Researcher: The target is an Actinomycetes protein containing a restriction system Mrr-like N-terminal domain, and the sequence may cover just one domain.

Target: MVGKEVLKQWLVEALSELGGSAHHVRIAERIWAVHEGELRAAGDLFYTWQYDLRWAAQLLRNEGYLQKIDGRSKGIWNLTEAGRMSSSVSATEAIHIEGHVE

Starting minibinder: SLFEGLSEAEMRRYDRKFRRIMRRLRARGEIDPELLARLRALFREIGDRSTPGEFEEEFRAMVRGYIAARRARRAQ

The predicted pose of the binder on its target:
Amino acid sequence: MVGKEVLKQWLVEALSELGGSAHHVRIAERIWAVHEGELRAAGDLFYTWQYDLRWAAQLLRNEGYLQKIDGRSKGIWNLTEAGRMSSSVSATEAIHIEGHVE
Amino acid sequence: SLFEGLSEAEMRRYDRKFRRIMRRLRARGEIDPELLARLRALFREIGDRSTPGEFEEEFRAMVRGYIAARRARRAQ
């Protein structure tokens, strides 16, 4: 069942919307605000998603889309340049494909 | 950090332990709004400073306290 890959996508989208740098609690609140209905219908993910969010964050760090944590960590997560560019390119392509902006 | 320095295999092992506990709580009707609120509070307080083992112990302690409190309320 696909639960963890959803959170990688949602994490990047939420963090991008928050300006590329935000406290992990704010990221989780944004994900809940946007995806509550999907989470409530997701079975196991509804109960595990906050744990899985941190799991997804570590995968993104390993892949180079999220900055590694340093000694100044206050729970702030930061997109790398690659992470910001990946999200920005996808959004731009979606807009061009449809031909108008909502 | 919670998962810093772990291989994917180690991360999956911790993930399975966490899911097993949550599944048991769901299967026995022990998940309710209070538990979800406690989970939310736990993750608000945990930054990236906890190790996987420290998180697991804090999580298990919270679950035990929740279960004990719920049993005490139902015994009234």
């Amino acid at each position: 069942m696909v639960g963890k890959e959803v959170l990688k996508q949602w994490l990047v989208e939420a963090l991008s919307e928050l300006g590329g740098s935000a406290h992990h609690v704010r990221i989780a609140e944004r994900i809940w605000a946007v995806h509550e209905g999907e989470l409530r219908a997701a079975g196991d993910l509804f109960y595990t998603w906050q744990y899985d969010l941190r799991w997804a964050a570590q995968l993104l760090r390993n892949e180079g889309y999220l900055q590694k944590i340093d000694g100044r960590s206050k729970g702030i997560w930061n997109l790398t340049e690659a992470g910001r560019m990946s999200s920005s390119v996808s959004a731009t392509e979606a807009i061009h494909i449809e031909g108008h902006v909502e | 950090s919670l998962f810093e320095g772990l291989s994917e295999a180690e991360m999956r092992r911790y993930d399975r332990k966490f899911r097993r506990i949550m599944r048991r709580l769901r299967a026995r009707g022990e998940i309710d709004p209070e538990l979800l609120a406690r989970l939310r509070a736990l993750f608000r307080e945990i930054g990236d400073r906890s190790t996987p083992g420290e998180f697991e112990e804090e999580f298990r302690a919270m679950v035990r306290g929740y279960i004990a409190a719920r049993r005490a309320r139902r015994a009234q």

What is the site like?

Modeller: It is mostly helical. The target's Y47, Y51 and W55 offer aromatic surfaces, bordered by charged K4, D44, D52 and R54. The binder meets them with its N-terminal loop and first helix, helped by residues further along. All structures and binding changes here are computed, not measured. Each variant is compared with the baseline, the best design so far.

Researcher: What does E8->V, in the binder's first helix, do?

Modeller: Predicted affinity is higher, and this becomes the baseline. The glutamate lies against the target's L59, while valine only grazes L59 and W55. Removing a charge beside these hydrophobic residues may be what helps.

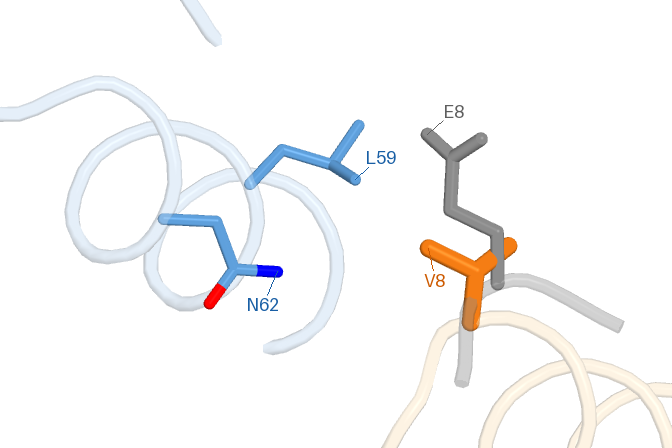
The binder's E8->V near target L59 and N62, with the old side chain gray, the new one orange and target residues blue. Dashes in these pictures mark polar contacts in a single prediction; the text goes by what most predictions agree on, which may be fewer bonds.

Researcher: And M62->F, in the third helix?

Modeller: It raises predicted affinity and is kept. Neither side chain holds a contact with the target, but binder L35 and L39 now reach target Y47, and binder L36 reaches target W32. The rigid ring may act indirectly, by changing how the binder's helices fit together.

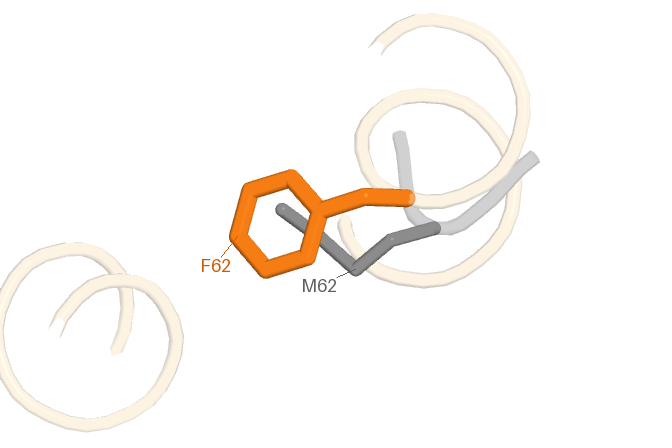
The binder's M62->F, with no target residue close enough to draw.

Researcher: What about R19->E, in the first helix?

Modeller: Predicted affinity is much lower, and the binder cannot be placed reliably. The arginine forms a salt bridge with target D52, despite lying near the positive target K4. Glutamate would face D52 with a like charge, so repulsion is a plausible cause.

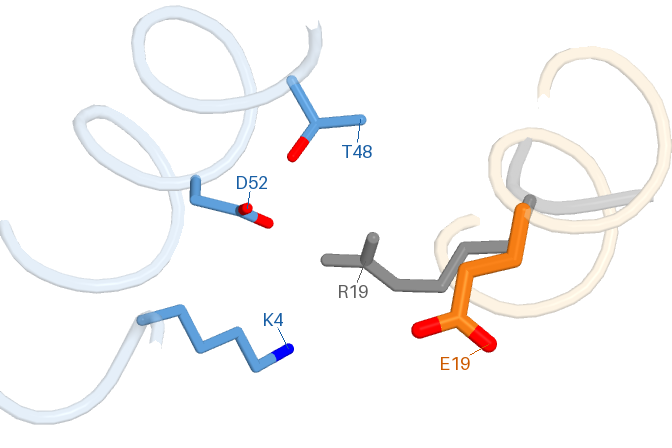
The binder's R19->E laid onto the baseline pose, with target K4, T48 and D52.

Researcher: How does L6->S fare, in the N-terminal loop?

Modeller: Far lower predicted affinity, with no dependable binding position. The leucine has no lasting hold on the target, so the contacts do not explain this. The baseline keeps it.

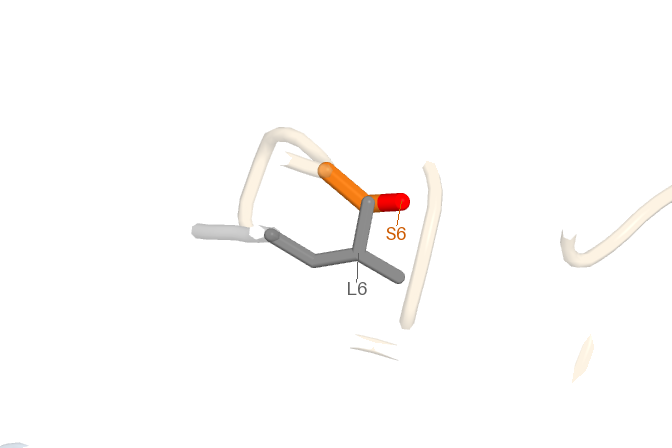
The binder's L6->S, with no target residue within drawing range.

Researcher: What happens with S50->I, in the loop after the second helix?

Modeller: Predicted affinity is about the same, so serine stays. Neither residue engages the target, which probably leaves the added hydrophobic surface with nothing to cover.

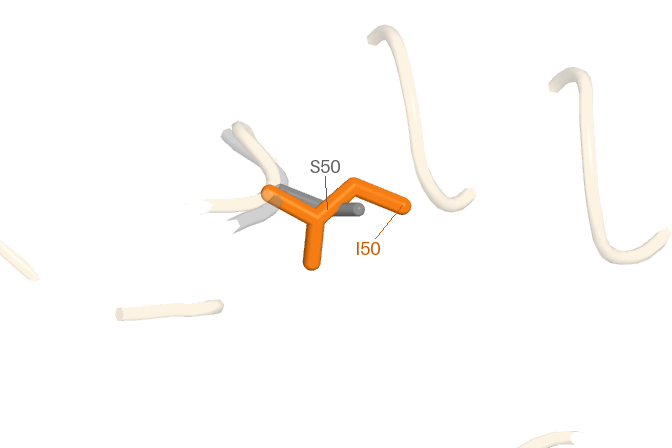
The binder's S50->I, with no target residue near enough to show.

Researcher: And I31->V, in the loop before that helix?

Modeller: That gives much lower predicted affinity. Valine still touches target Y47, as isoleucine does, and binder R23 gains a salt bridge to target D44. However, binder L35 and L39 lose Y47, and binder L36 loses target W32. Removing one carbon may unsettle that whole hydrophobic cluster.

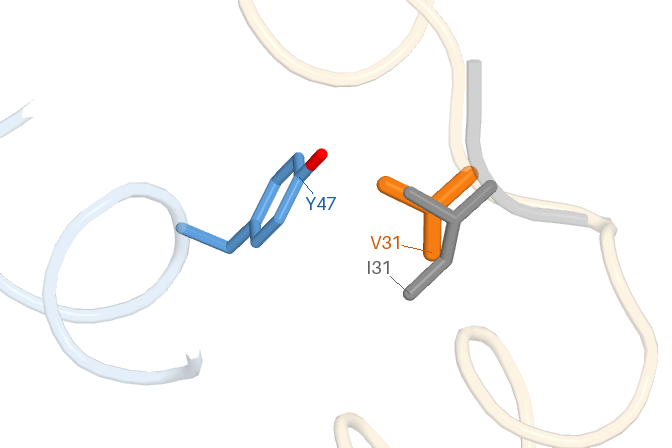
The binder's I31->V beside target Y47.

Researcher: Suppose D15->Q, in the first helix, comes with R40->Y, in the second?

Modeller: Predicted affinity is lower. Binder Q15 gives up the aspartate's salt bridge to target K4, but replaces a like-charge encounter with target D52 by a hydrogen bond. Binder position 40 leaves target W32, and its tyrosine hydrogen-bonds to target W49 and the F46 backbone. The new bonds evidently do not offset the losses, though neither swap can be blamed alone.

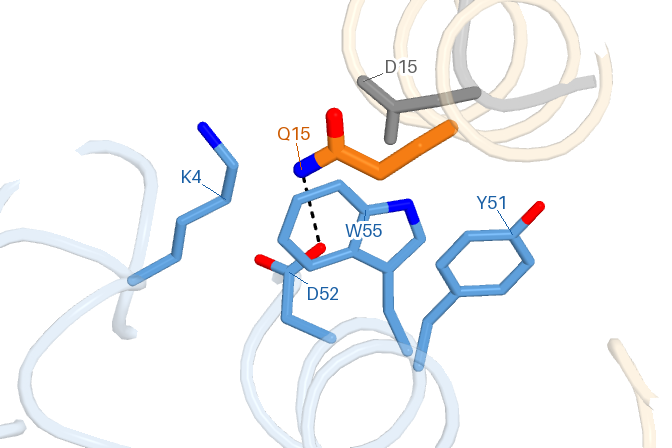
The binder's D15->Q among target K4, Y51, D52 and W55.

Researcher: What does the loop swap D48->T do?

Modeller: It leaves predicted affinity far lower. The aspartate rests against target W77 and hydrogen-bonds to it, whereas threonine touches target H24 instead. Binder L35, L36 and L39 also lose contacts, suggesting that the aspartate helps position the second helix in this pose.

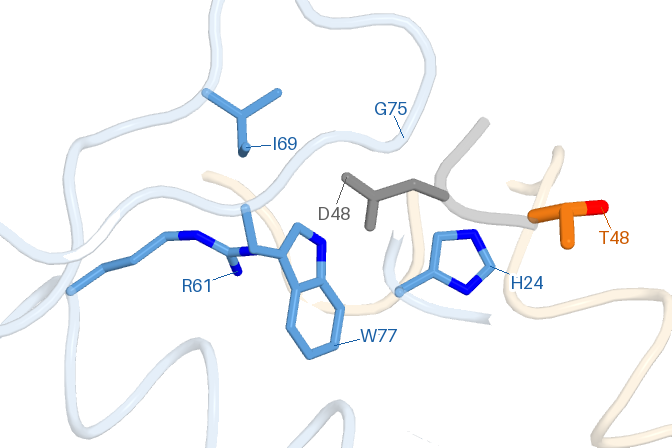
The binder's D48->T with target H24, R61, I69, G75 and W77.

Researcher: And D48->A at the same position?

Modeller: Predicted affinity is much lower here too. Alanine cannot make the side-chain hydrogen bond to target W77 and finds no other partner. Since both a branched residue and a small one fare poorly, loss of the carboxylate seems a likelier cause than crowding.

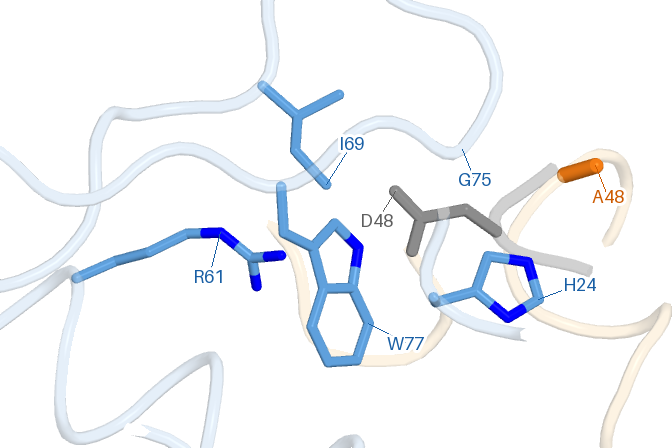
The binder's D48->A with target H24, R61, I69, G75 and W77.

Researcher: How about D15->E together with R19->Q?

Modeller: The pair has lower predicted affinity. Binder E15 keeps both the salt bridge to target K4 and the awkward proximity to target D52. Binder Q19 loses the bridge to D52 and merely skims target D44 and T48. A longer acid without its neighbouring arginine may suit D52 poorly, but the two effects are not separated.

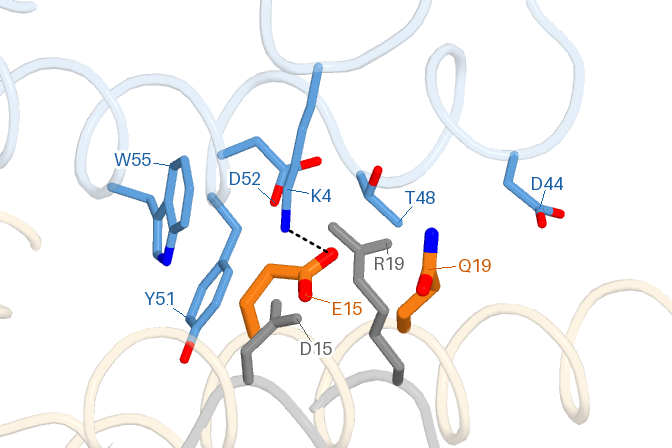
The binder's D15->E and R19->Q with target K4, D44, T48, Y51, D52 and W55.

Researcher: What about T51->P, in the loop before the third helix?

Modeller: Predicted affinity hardly changes, and the baseline stands. Neither residue maintains a target contact, yet the pose shifts, perhaps because proline restricts the backbone. Binder R26 gains target D44 and Y47, while binder I31 loses Y47 and binder R12 loses target W55. Gains and losses appear to cancel.

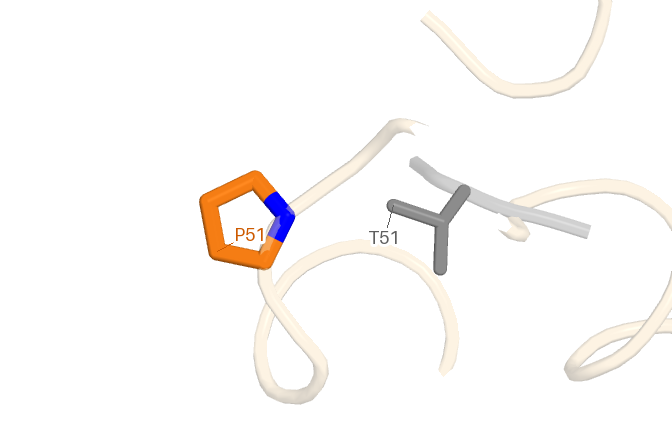
The binder's T51->P, with the old binder laid onto the new pose and no target residue close enough to draw.

Researcher: And L35->H, in the second helix, with D48->G?

Modeller: Together they give far lower predicted affinity. The more polar histidine loses the leucine's contact with target Y47. Glycine loses the bond to target W77 and only brushes target H24. That fits the earlier swaps at binder position 48, but leaves the histidine's share unknown.

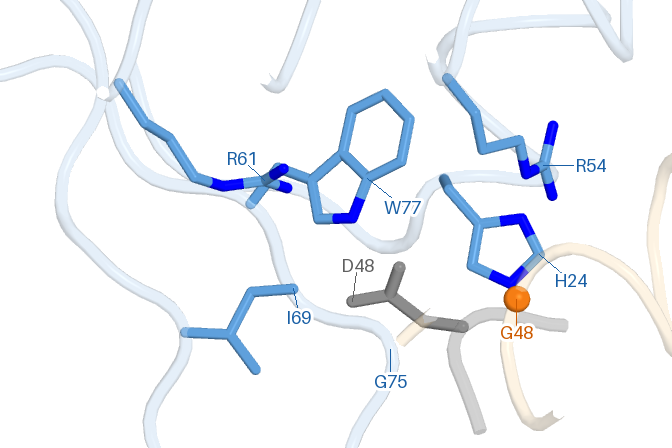
The binder's D48->G with target H24, R54, R61, I69, G75 and W77.

Researcher: What comes of R12->W with R19->T, both in the first helix?

Modeller: Predicted affinity is roughly unchanged, so neither is kept. Tryptophan retains the contact with target W55 and adds target K4. Threonine drops the bridge to target D52 and touches target D44. That bridge therefore seems dispensable in this combination, possibly because the tryptophan compensates.

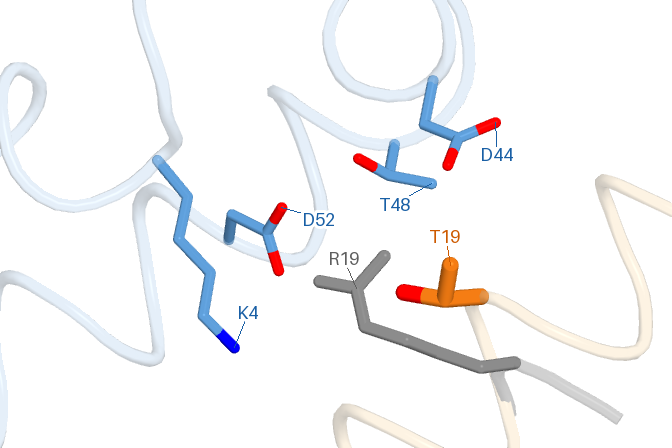
The binder's R19->T with target K4, D44, T48 and D52.

Researcher: What if L6->S and T51->P are combined?

Modeller: Predicted affinity is higher, and both enter the baseline. Binder S6 lightly touches target Q58 and N62, while binder P51 still has no target partner, and the pose shifts. Binder S1 gains a hydrogen bond to target R61. Binder M11 gains a backbone hydrogen bond to target W55 and a contact with target L59, while binder I31 leaves target Y47. Alone, the serine lowers predicted affinity sharply and the proline is neutral, so the benefit belongs to the pair. Proline may favor an arrangement that accommodates serine.

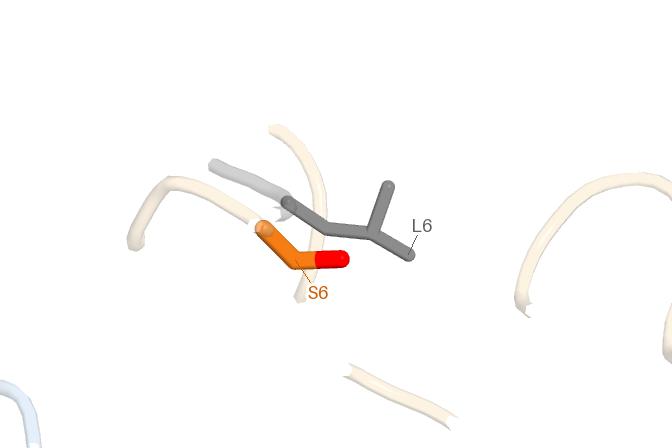
The binder's L6->S, with no target residue close enough to draw.

Researcher: How does S1->D do, at the N-terminus?

Modeller: This variant has lower predicted affinity. Aspartate turns the serine's hydrogen bond to target R61 into a salt bridge and still touches target I69, but binder I46 loses target Y51. A salt bridge at a flexible chain end may not repay the cost of taking water away from its charges.

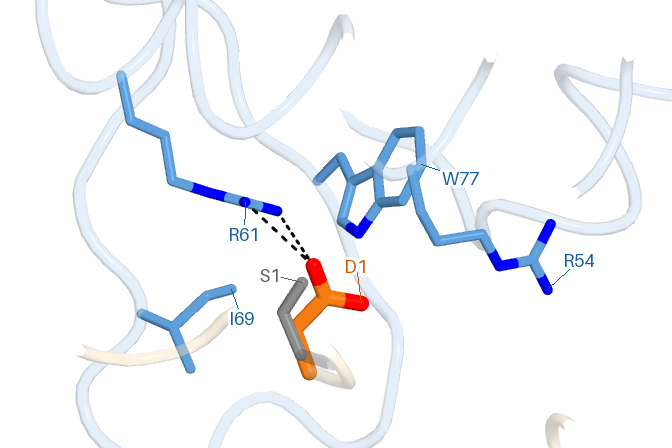
The binder's S1->D with target R54, R61, I69 and W77.

Researcher: And S1->D with I67->L, in the third helix?

Modeller: Predicted affinity is much lower, and the binder's placement becomes uncertain. Binder I67 has no regular target contact to lose. As the drop exceeds that for aspartate alone, leucine may disturb the binder's own packing, though that is conjecture.

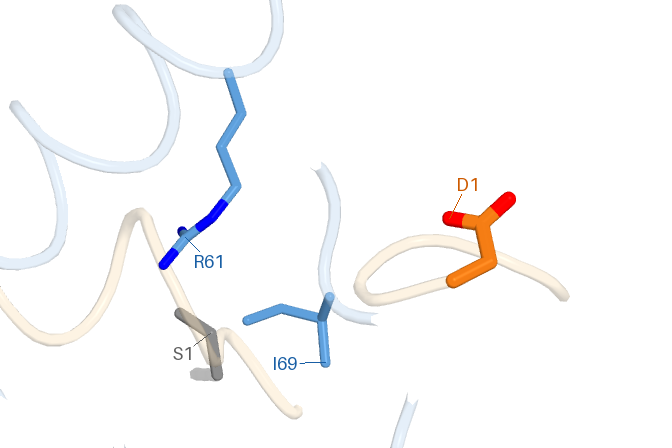
The binder's S1->D laid onto the baseline pose, with target R61 and I69.

Researcher: What about S1->D with A37->E, in the second helix?

Modeller: Again predicted affinity is far lower, with no trustworthy pose. The variant adds two negative charges, but binder A37 makes no persistent target contact, so the interface does not explain the extra drop. The baseline is unchanged.

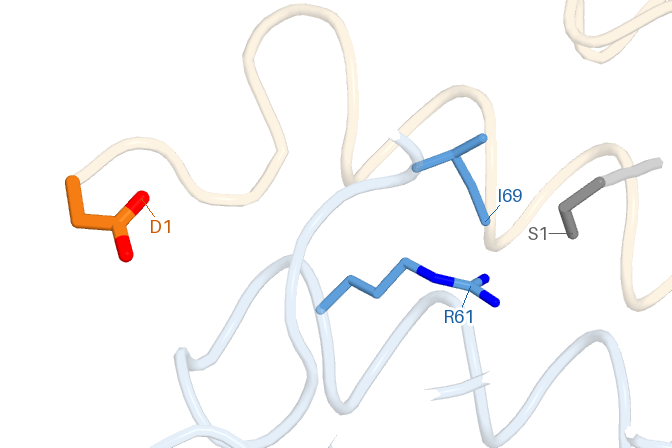
The binder's S1->D overlaid on the baseline pose beside target R61 and I69.

Researcher: What does D48->A do on the current baseline?

Modeller: Predicted affinity stays about level, and aspartate is retained. In the shifted pose, binder D48 no longer holds target W77, and alanine has no partner either, although binder I46 loses target Y51. The earlier need for aspartate apparently depends on the pose.

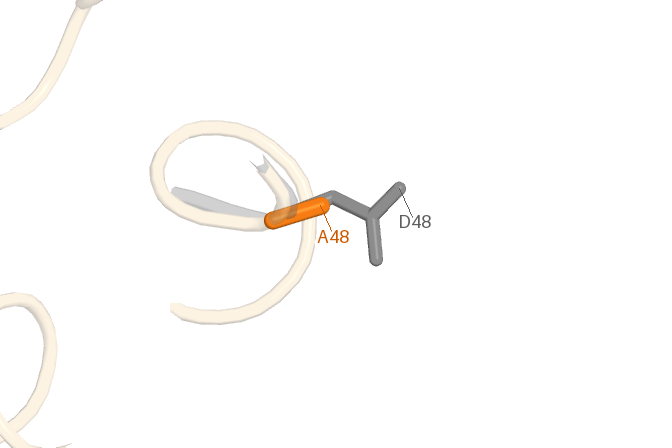
The binder's D48->A, with no target residue near enough to show.

Researcher: Which design is best overall?

Modeller: The one carrying L6->S, E8->V, T51->P and M62->F. Its predicted affinity is much higher than the starting design's, and its interface is modelled with confidence.

Final design: SLFEGSSVAEMRRYDRKFRRIMRRLRARGEIDPELLARLRALFREIGDRSPPGEFEEEFRAFVRGYIAARRARRAQ

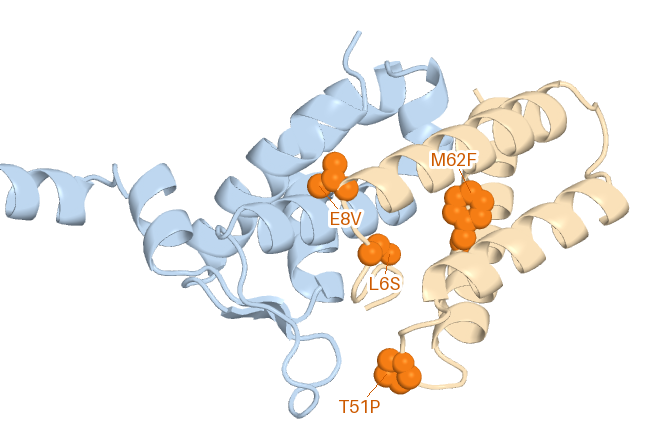
The whole final complex, with the target pale blue, the binder pale orange and side chains that differ from the start as orange spheres.

Researcher: So what does this target want from a binder?

Modeller: The predictions favor hydrophobic and aromatic side chains over its exposed rings. Target Y51 is central, met by binder L2, F3, F18, F43, I46 and now F62. Binder F3 and M11 cover target W55 and Q58, binder F18 and M22 cover target T48, and the third helix, including Y66 and A69, covers target F46 and Y47.

Around that core, they favor complementary polar groups. Binder D15 pairs with target K4, binder R19 with target D52, binder R26 with target D44, and binder E58 with target R54. Binder S1 hydrogen-bonds to target R61, and binder R73 to the backbone of target R40 and A42. Many of these positions are never varied, so their importance is inferred from the structure.

In the binder, the predictions favor valine over glutamate at 8, phenylalanine over methionine at 62, and serine at 6 only alongside proline at 51. They argue against an acid at 1 or 19 and, in the earlier pose, against shortening I31 or replacing D48. A new salt bridge is no guarantee of higher predicted affinity, and a swap needs judging afresh once the pose moves.